# Minibinder design against a Paraclostridium DUF5643 protein

Target, a DUF5643 domain-containing protein from an unclassified Paraclostridium: MNGEWVFEFKTDRKDLELDTKSLKLNQSFELGKDETITLKEYRTNALGPNIIYDRNIHNKDLVSYDIKLLGKDNLGNDVEFYLINANENKGKLTLSNLEENLDKNATELKLVPYAAKQPNTSGKMSDDFKKIGDAFTINLNELK

Starting binder, 84 residues: SLEEHTLARQIKNERYPIQIVLIHTGDTVRITIKWDVLDPRVTAYELFSVIMDNALEMVRKYYPDLVPSVEALKAEKLAEALNN

Co-folded model of the target and the binder:
């Protein structure tokens, strides 16, 4: 049994647009011979961070990938980002654990990128992640 | 330009994995919930309770103005589960 619900609501929380900070990224990773992704932006506010990446698709007949960035902050806390959605041009990652935004005192993230091919069955989650690149660092002091 | 913000929660449960994605754009919050039930002994009531409790937790923390609406939705979904 699988399923999906979609709900829409109106909110008066418009203040988040004014409190968002960002920094630029430029790390690129290959998904086999099928696709290149390039991290472009780290954006954050009271809701937590999003990482936005550009896609360069080399093989249009391929199955999509799930992506994770796994690592730690400079304080030793575990950090995990995962793919939330993507279209043909861009993808977006966010923190896996909603209850824990990043430590407010963290100044650096060291992350390793992983990917897995998405299952053909709707609702199933990927569990065959493989490393696709070297560790890289995001310097949170660069947020503006 | 109008910015889009995303929150997500994954409940990595071997019996019924759940993903809740909240997207806030402008004055609109869209909540998408996906699940798969791998253990046939899981009831709709248990599943829907876990889903709606997690969605409420997200909303209470970040969108308190939406709490009454999401509480009403929880009651509706739990009632649906009991009628099956």
């Amino acid at each position: 049994m699988n399923g999906e619900w979609v709900f829409e609501f109106k909110t008066d929380r418009k203040d988040l647009e004014l409190d968002t900070k960002s920094l630029k990224l430029n790390q690129s990773f290959e998904l086999g011979k099928d696709e290149t992704i390039t991290l472009k932006e780290y954006r954050t506010n009271a809701l937590g961070p999003n990482i936005i990446y550009d896609r360069n698709i080399h093989n249009k007949d391929l199955v999509s990938y799930d992506i994770k960035l796994l690592g730690k902050d400079n304080l030793g806390n575990d950090v995990e980002f995962y793919l939330i959605n993507a279209n043909e041009n861009k993808g977006k990652l966010t923190l896996s654990n909603l209850e824990e935004n990043l430590d407010k005192n963290a100044t650096e993230l060291k992350l390793v990128p992983y990917a897995a091919k998405q299952p053909n069955t709707s609702g199933k989650m990927s569990d065959d992640f493989k490393k696709i690149g070297d560790a890289f660092t995001i310097n949170l002091n660069e947020l503006k | 330009s109008l910015e889009e913000h995303t929150l997500a929660r994954q409940i990595k449960n071997e019996r019924y994995p759940i993903q809740i994605v909240l997207i806030h754009t402008g004055d609109t919050v869209r909540i998408t919930i996906k699940w798969d039930v791998l253990d046939p002994r899981v009831t709709a009531y248990e599943l829907f309770s876990v889903i709606m409790d997690n969605a409420l937790e997200m909303v209470r923390k970040y969108y308190p103005d939406l709490v009454p609406s999401v509480e009403a939705l929880k009651a509706e979904k739990l009632a649906e589960a009991l009628n099956n």

Nothing was tested at the bench, so all structures and binding effects here are computed predictions.

In the starting complex, binder strand 3 and the preceding loop paired backbone to backbone with target residues M1 to T11, while the binder's helices covered target W5, F7 and F9. Binder strand 1 crossed a second target surface that included L47, N50, Y82, I84 and K92, and strand 2 reached target M125. Each design added several binder mutations to the working design, meaning the best one so far.

## Target Y82 and the aromatic strand

The first design combined Q10F, F48Y and L73W, at positions that had touched target Y82, W5 and F7, respectively. In the model, these mutations seemed favorable to binding. F10 added target S96, Y48 stayed on target W5, and W73 spanned target W5, F7 and F9. The broad indole probably covered this aromatic row better than leucine had. All three were carried forward.

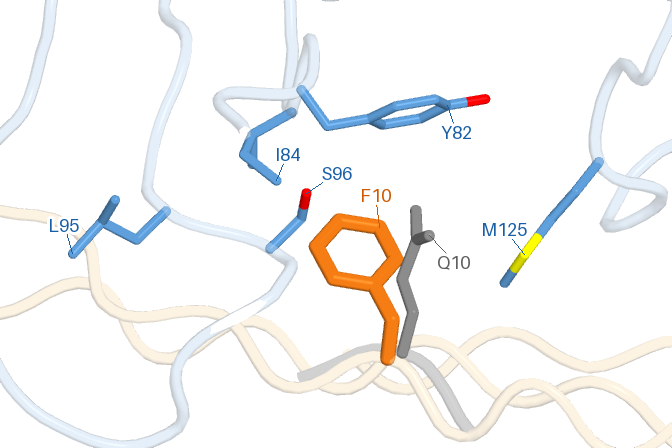
Q10F near target Y82, I84 and S96, with the old side chain gray, the new one orange and target residues blue. Each close-up shows one of several predicted models, with close polar atoms joined by dashes; the description keeps to bonds found in a majority of the models.

E4R, F10A and Y63H replaced a salt bridge partner of target K92, a ring on target Y82 and S96, and a ring on target R13. Predicted binding was sharply down from the working design. R4 lay against target D15, while A10 and H63 only grazed the target. Losing the charge pair and both ring contacts could explain the drop.

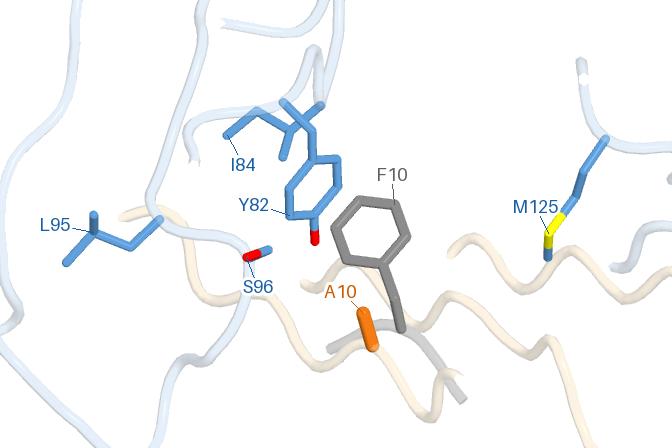
F10A beside target Y82, I84 and S96.

F10I, D36E and W73L changed the residues on target Y82 and S96, on target N2 and K124, and on the aromatic row. Modelled binding was impaired. The replacements kept only target Y82, N2 and F7, respectively, suggesting that reduced coverage was the cost.

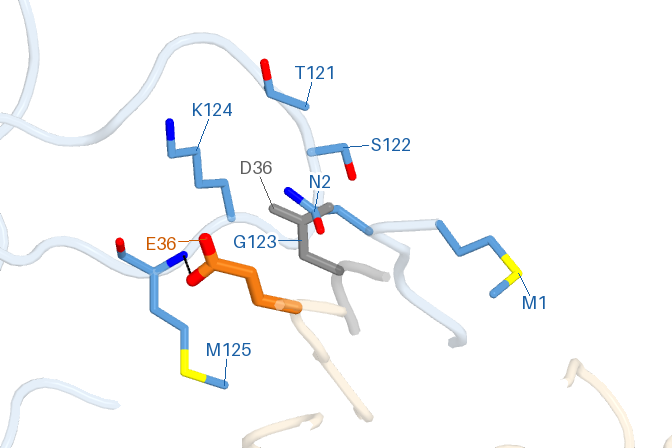
D36E beside target N2, G123 and K124.

## Binder strands 1 to 3

In the design with T6V, F10R and L22F, the threonine had touched target I84 and hydrogen-bonded to target K92, the phenylalanine had met target Y82 and S96, and the leucine had no stable partner on the target. The resulting binder was predicted to grip more firmly and became the working design. V6 packed against target I84 and K92, with a backbone hydrogen bond to target N50, and R10 lay on target Y82 and M125. Valine suits both a strand and a nonpolar neighbor, which may have helped. F22 stayed off the interface.

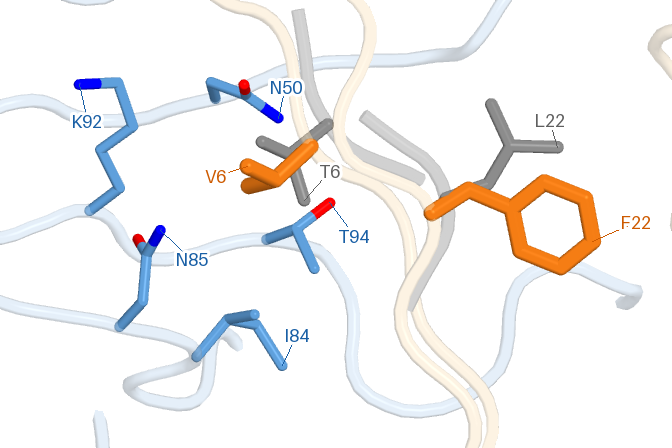
T6V and L22F, with target N50, I84 and K92.

H5L, A8W and D36Q came next. Binder H5 had hydrogen-bonded to target G48 and N50, A8 had touched target I84, and D36 had hydrogen-bonded to the backbone of target G123. The set shifted computed binding unfavorably. L5 met target L16 and L47, and W8 spread over target Y82, I84, T94 and S96, but L5 and Q36 made none of the old hydrogen bonds. The added bulk apparently did not compensate.

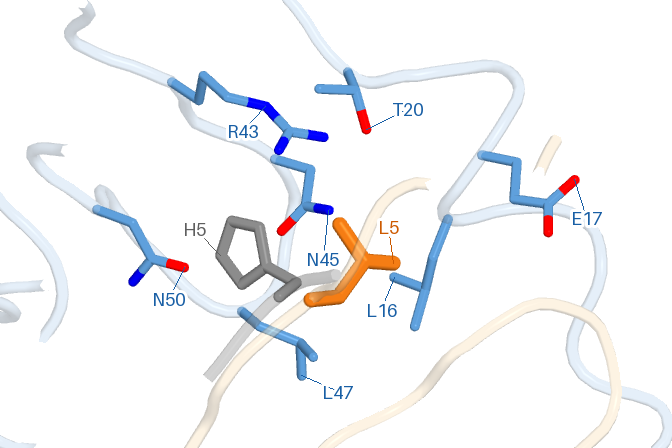
H5L among target L16, N45, L47 and N50.

K12I, P17Y and A55L altered positions with no steady target contact, apart from the proline brushing target M125. Together they helped predicted binding and were kept. I12 and Y17 both settled against target M125, plausibly giving its flexible, nonpolar side chain more cover. L55 did not engage the target, so any contribution was presumably indirect.

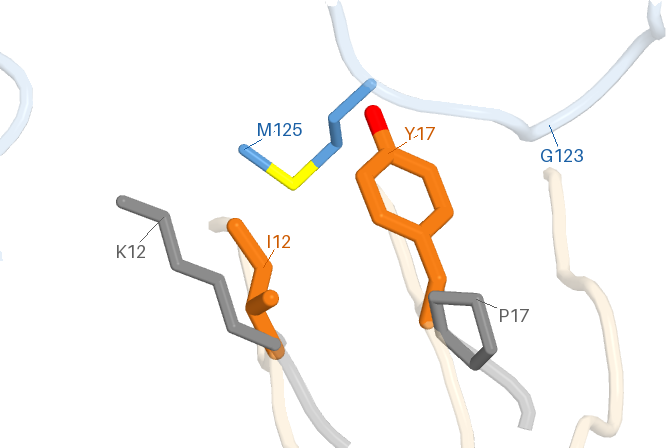
P17Y and K12I near target G123 and M125.

E4I, W35F and D36S followed. Binder E4 had held target R43 and K92, W35 had lain along target N2 to W5, and D36 had touched target N2. The combination appeared strongly unfavorable to binding in the model. I4 lost its partners, F35 lost target E4, and the binder shifted, costing binder H5 several contacts. A hydrogen bond from S36 to target N2 evidently could not offset this.

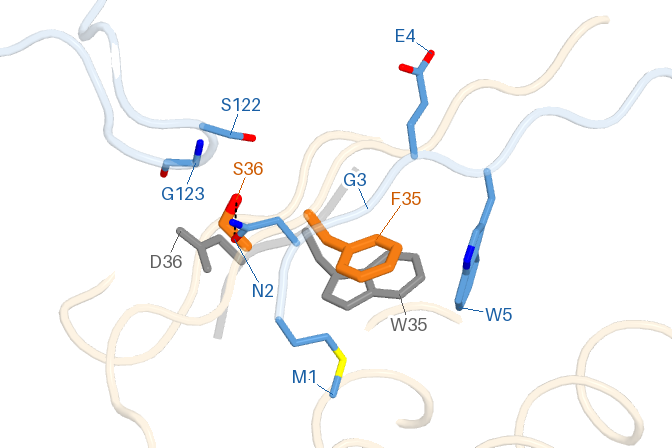
W35F and D36S along target N2, G3, E4 and W5.

## Around target M125, Y82 and K92

Y17R, Q19P and Y48H replaced residues that had rested on target M125, skimmed target Y82 and I84, and touched target W5. Predicted binding was about flat, and the working design stood. R17 merely brushed target K124, P19 made no lasting contact, and H48 kept target W5. New packing of binder I31 and I33 on target F7 may have balanced the losses.

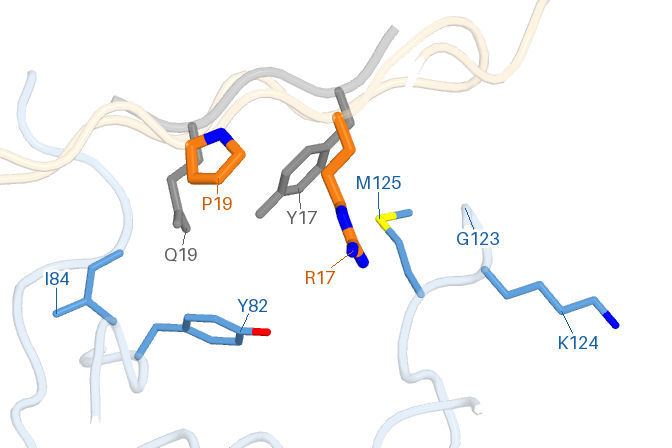
Y17R and Q19P, with target Y82, I84, K124 and M125.

R10E, I12K and W73L changed the partners of target Y82, of target M125, and of target W5 and F7. Binding was predicted to suffer. E10 and K12 retained their neighbors, but L73 no longer reached target W5. That loss was a plausible cause, although the altered charges could also have mattered.

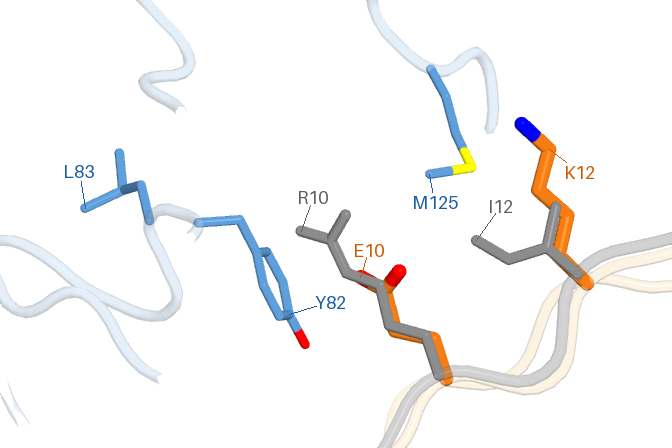
R10E and I12K beside target Y82 and M125.

Before V6I, R10Y and D27Y, the valine had packed against target I84 and K92, the arginine against target Y82, and the aspartate had formed a salt bridge with target K10. This binder was expected to hold the target less firmly. I6 kept the same contacts and Y10 added target I84 and S96. Y27 preserved its backbone pairing but traded the salt bridge for contact with target K14, perhaps a poor exchange.

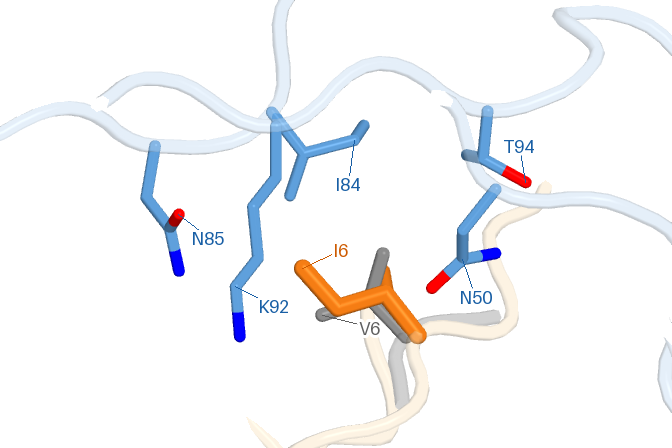
V6I beside target N50, I84 and K92.

E4K, H5D and D65Y involved three polar sites: the salt bridge to target K92, hydrogen bonds to target N45, G48 and N50, and hydrogen bonds to target T11 and D12. They shifted modelled binding steeply downward. K4 kept only a backbone bond to target K92. D5 paired with target R43 and N45 but gave up the histidine's wider network, and Y65 lost target D12. Putting lysine beside target K92 probably added to the damage.

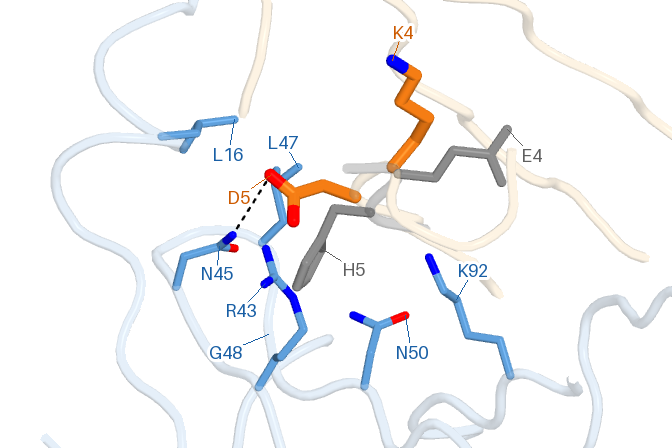
H5D and E4K among target R43, N45, N50 and K92.

## The aromatic row and the target's loops

I31F, D36L and W73Y replaced side chains on target F9, on target N2, and on target W5 and F7. They neither clearly helped nor hurt computed binding and were not kept. F31 and Y73 each touched target F7 and F9, and L36 extended to target G123 and K124. The extra packing may have made up for position 73 leaving target W5.

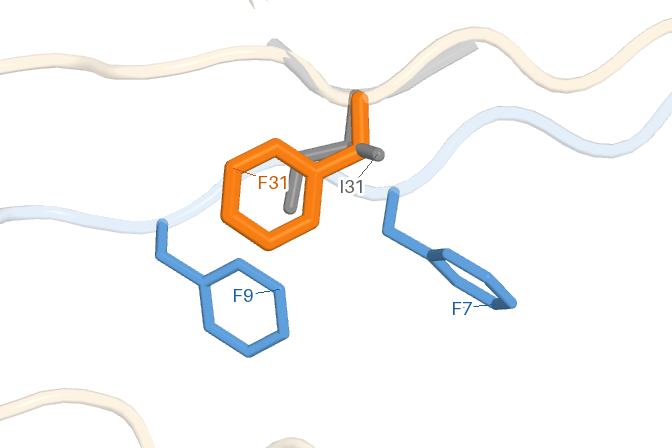
I31F beside target F7 and F9.

R10I, Y17R and L47I changed the binder residues on target Y82 and M125, along with one off the interface. The model suggested that they were unfavorable to binding. I10 still met target Y82, R17 lost contact, and I47 grazed target M1. Y17R had been tolerated in other company, so the contacts did not identify a cause.

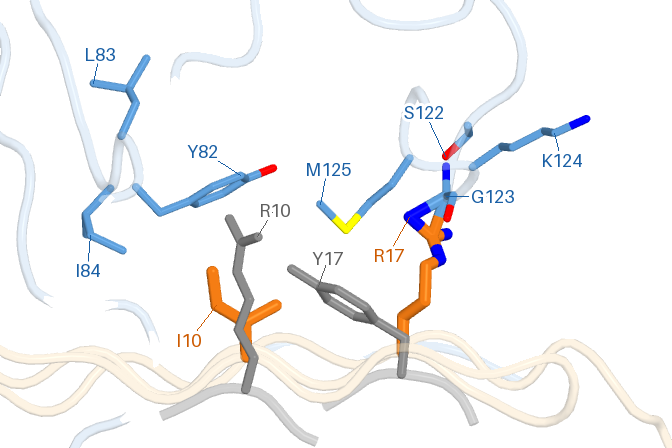
R10I and Y17R, with target Y82, I84 and M125.

For R9F, I12M and E57R, the arginine had only skimmed target Y82 and L98, the isoleucine had touched target M125, and the glutamate had no steady partner. Predicted binding stayed roughly level, leaving the working design unchanged. M12 kept target M125, while F9 and R57 both reached target E99, the latter through a salt bridge. A charge pair on a loop may gain little over contact with water.

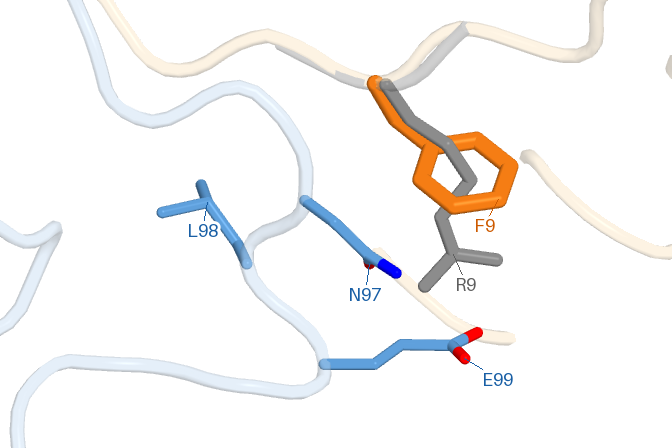
R9F near target L98 and E99.

Y17R, F22L and W73L removed a ring on target M125, a ring away from the interface, and the indole on target W5 and F7. Modelled binding was severely impaired. R17 still touched target M125, L22 made no target contact, and L73 again lost target W5. The contacts hardly explained so large a fall, though F22 may have supported the binder's own fold.

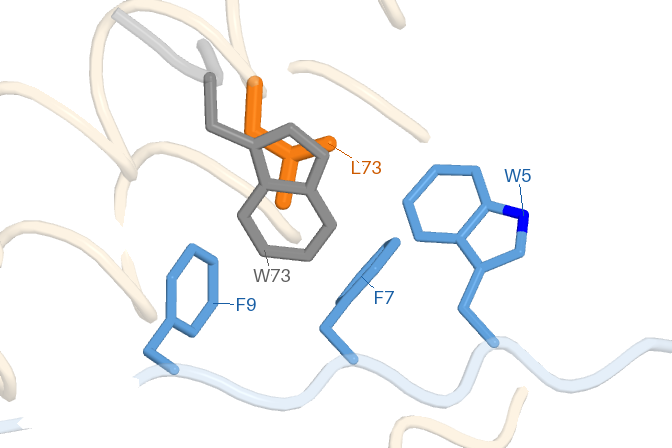
W73L beside target W5, F7 and F9.

## Target K10 to R13 and binder strand 1

A8E, E57D and Y62V altered an alanine on target I84, a glutamate without a stable partner, and a tyrosine touching target R13 and L47. The binder was predicted to grip far less firmly. V62 kept both contacts, E8 hydrogen-bonded to target Y82, and D57 sat near the like-charged target E99. That repulsion, and a carboxylate against nonpolar target I84, were possible penalties.

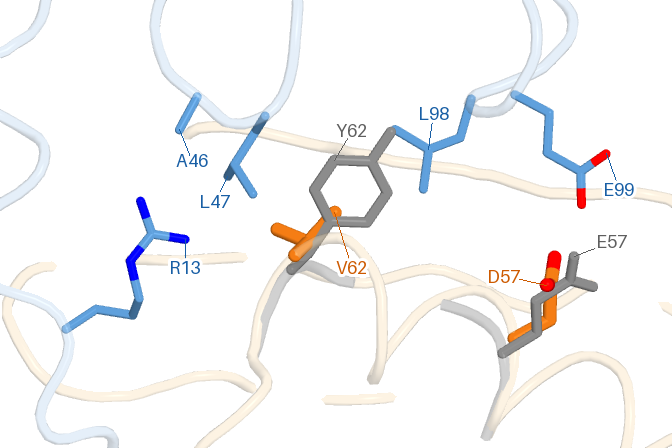
Y62V and E57D, with target R13, L47 and E99.

A8I, R9H and D27E changed the residues touching target I84, brushing target Y82 and L98, and bridging to target K10. They moved predicted binding strongly for the worse. The binder could not be placed reliably, so no new contacts could be read. Crowding at position 8 was only a conjecture.

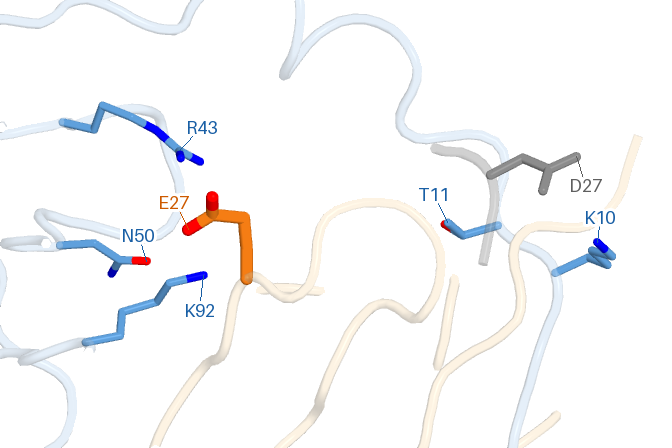
D27E near target K10 and T11, with the variant laid onto the working design's pose.

I12W, Y63D and K77M replaced the partners of target M125, of target T11, R13 and L47, and of target W5. They hurt computed binding. M77 kept target W5, but W12 left target M125 and D63 only grazed target T11 and R13. Lost packing at both sites probably contributed.

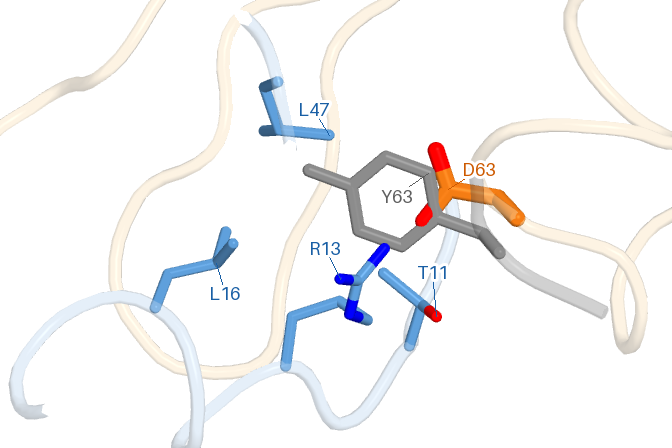
Y63D among target T11, R13 and L47.

## The whole interface

The best design overall was the one completed by K12I, P17Y and A55L: SLEEHVLARRIINERYYIQIVFIHTGDTVRITIKWDVLDPRVTAYELYSVIMDNLLEMVRKYYPDLVPSVEAWKAEKLAEALNN

It also carried T6V, Q10R, L22F, F48Y and L73W relative to the start. It was predicted to bind far better than the starting binder, with a confidently modelled interface.

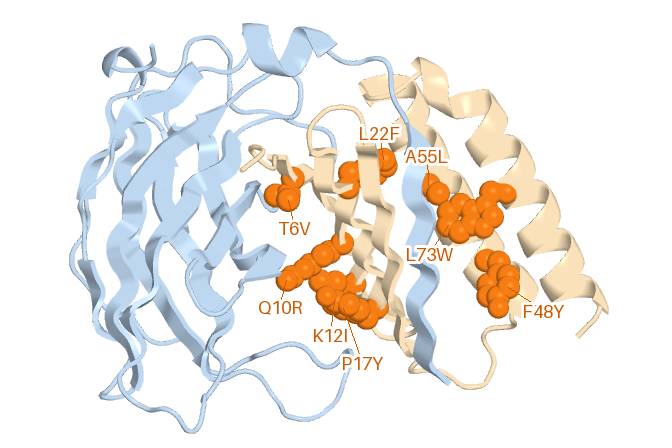
The final complex, with the target pale blue, the binder pale orange and side chains that differ from the start as orange spheres.

Because mutations came in groups, preferences at single positions remained inferences. The predictions favored a binder with strand 3 paired along the target's first strand and a large aromatic at position 73 over the target's aromatic row. On and just before strand 1, they favored glutamate at 4 for target K92, histidine at 5 for the hydrogen bonds around target N50, and compact valine and alanine at 6 and 8 against target I84. Arginine at 10 suited target Y82, while isoleucine or methionine at 12 and tyrosine at 17 suited target M125. The favored designs also retained binder D27 for target K10, D65 for target T11 and D12, and the rings of F22, W35, Y62 and Y63.

The predictions disfavored combinations that replaced binder E4, H5, D27 or Y63, enlarged A8, or returned position 73 to leucine.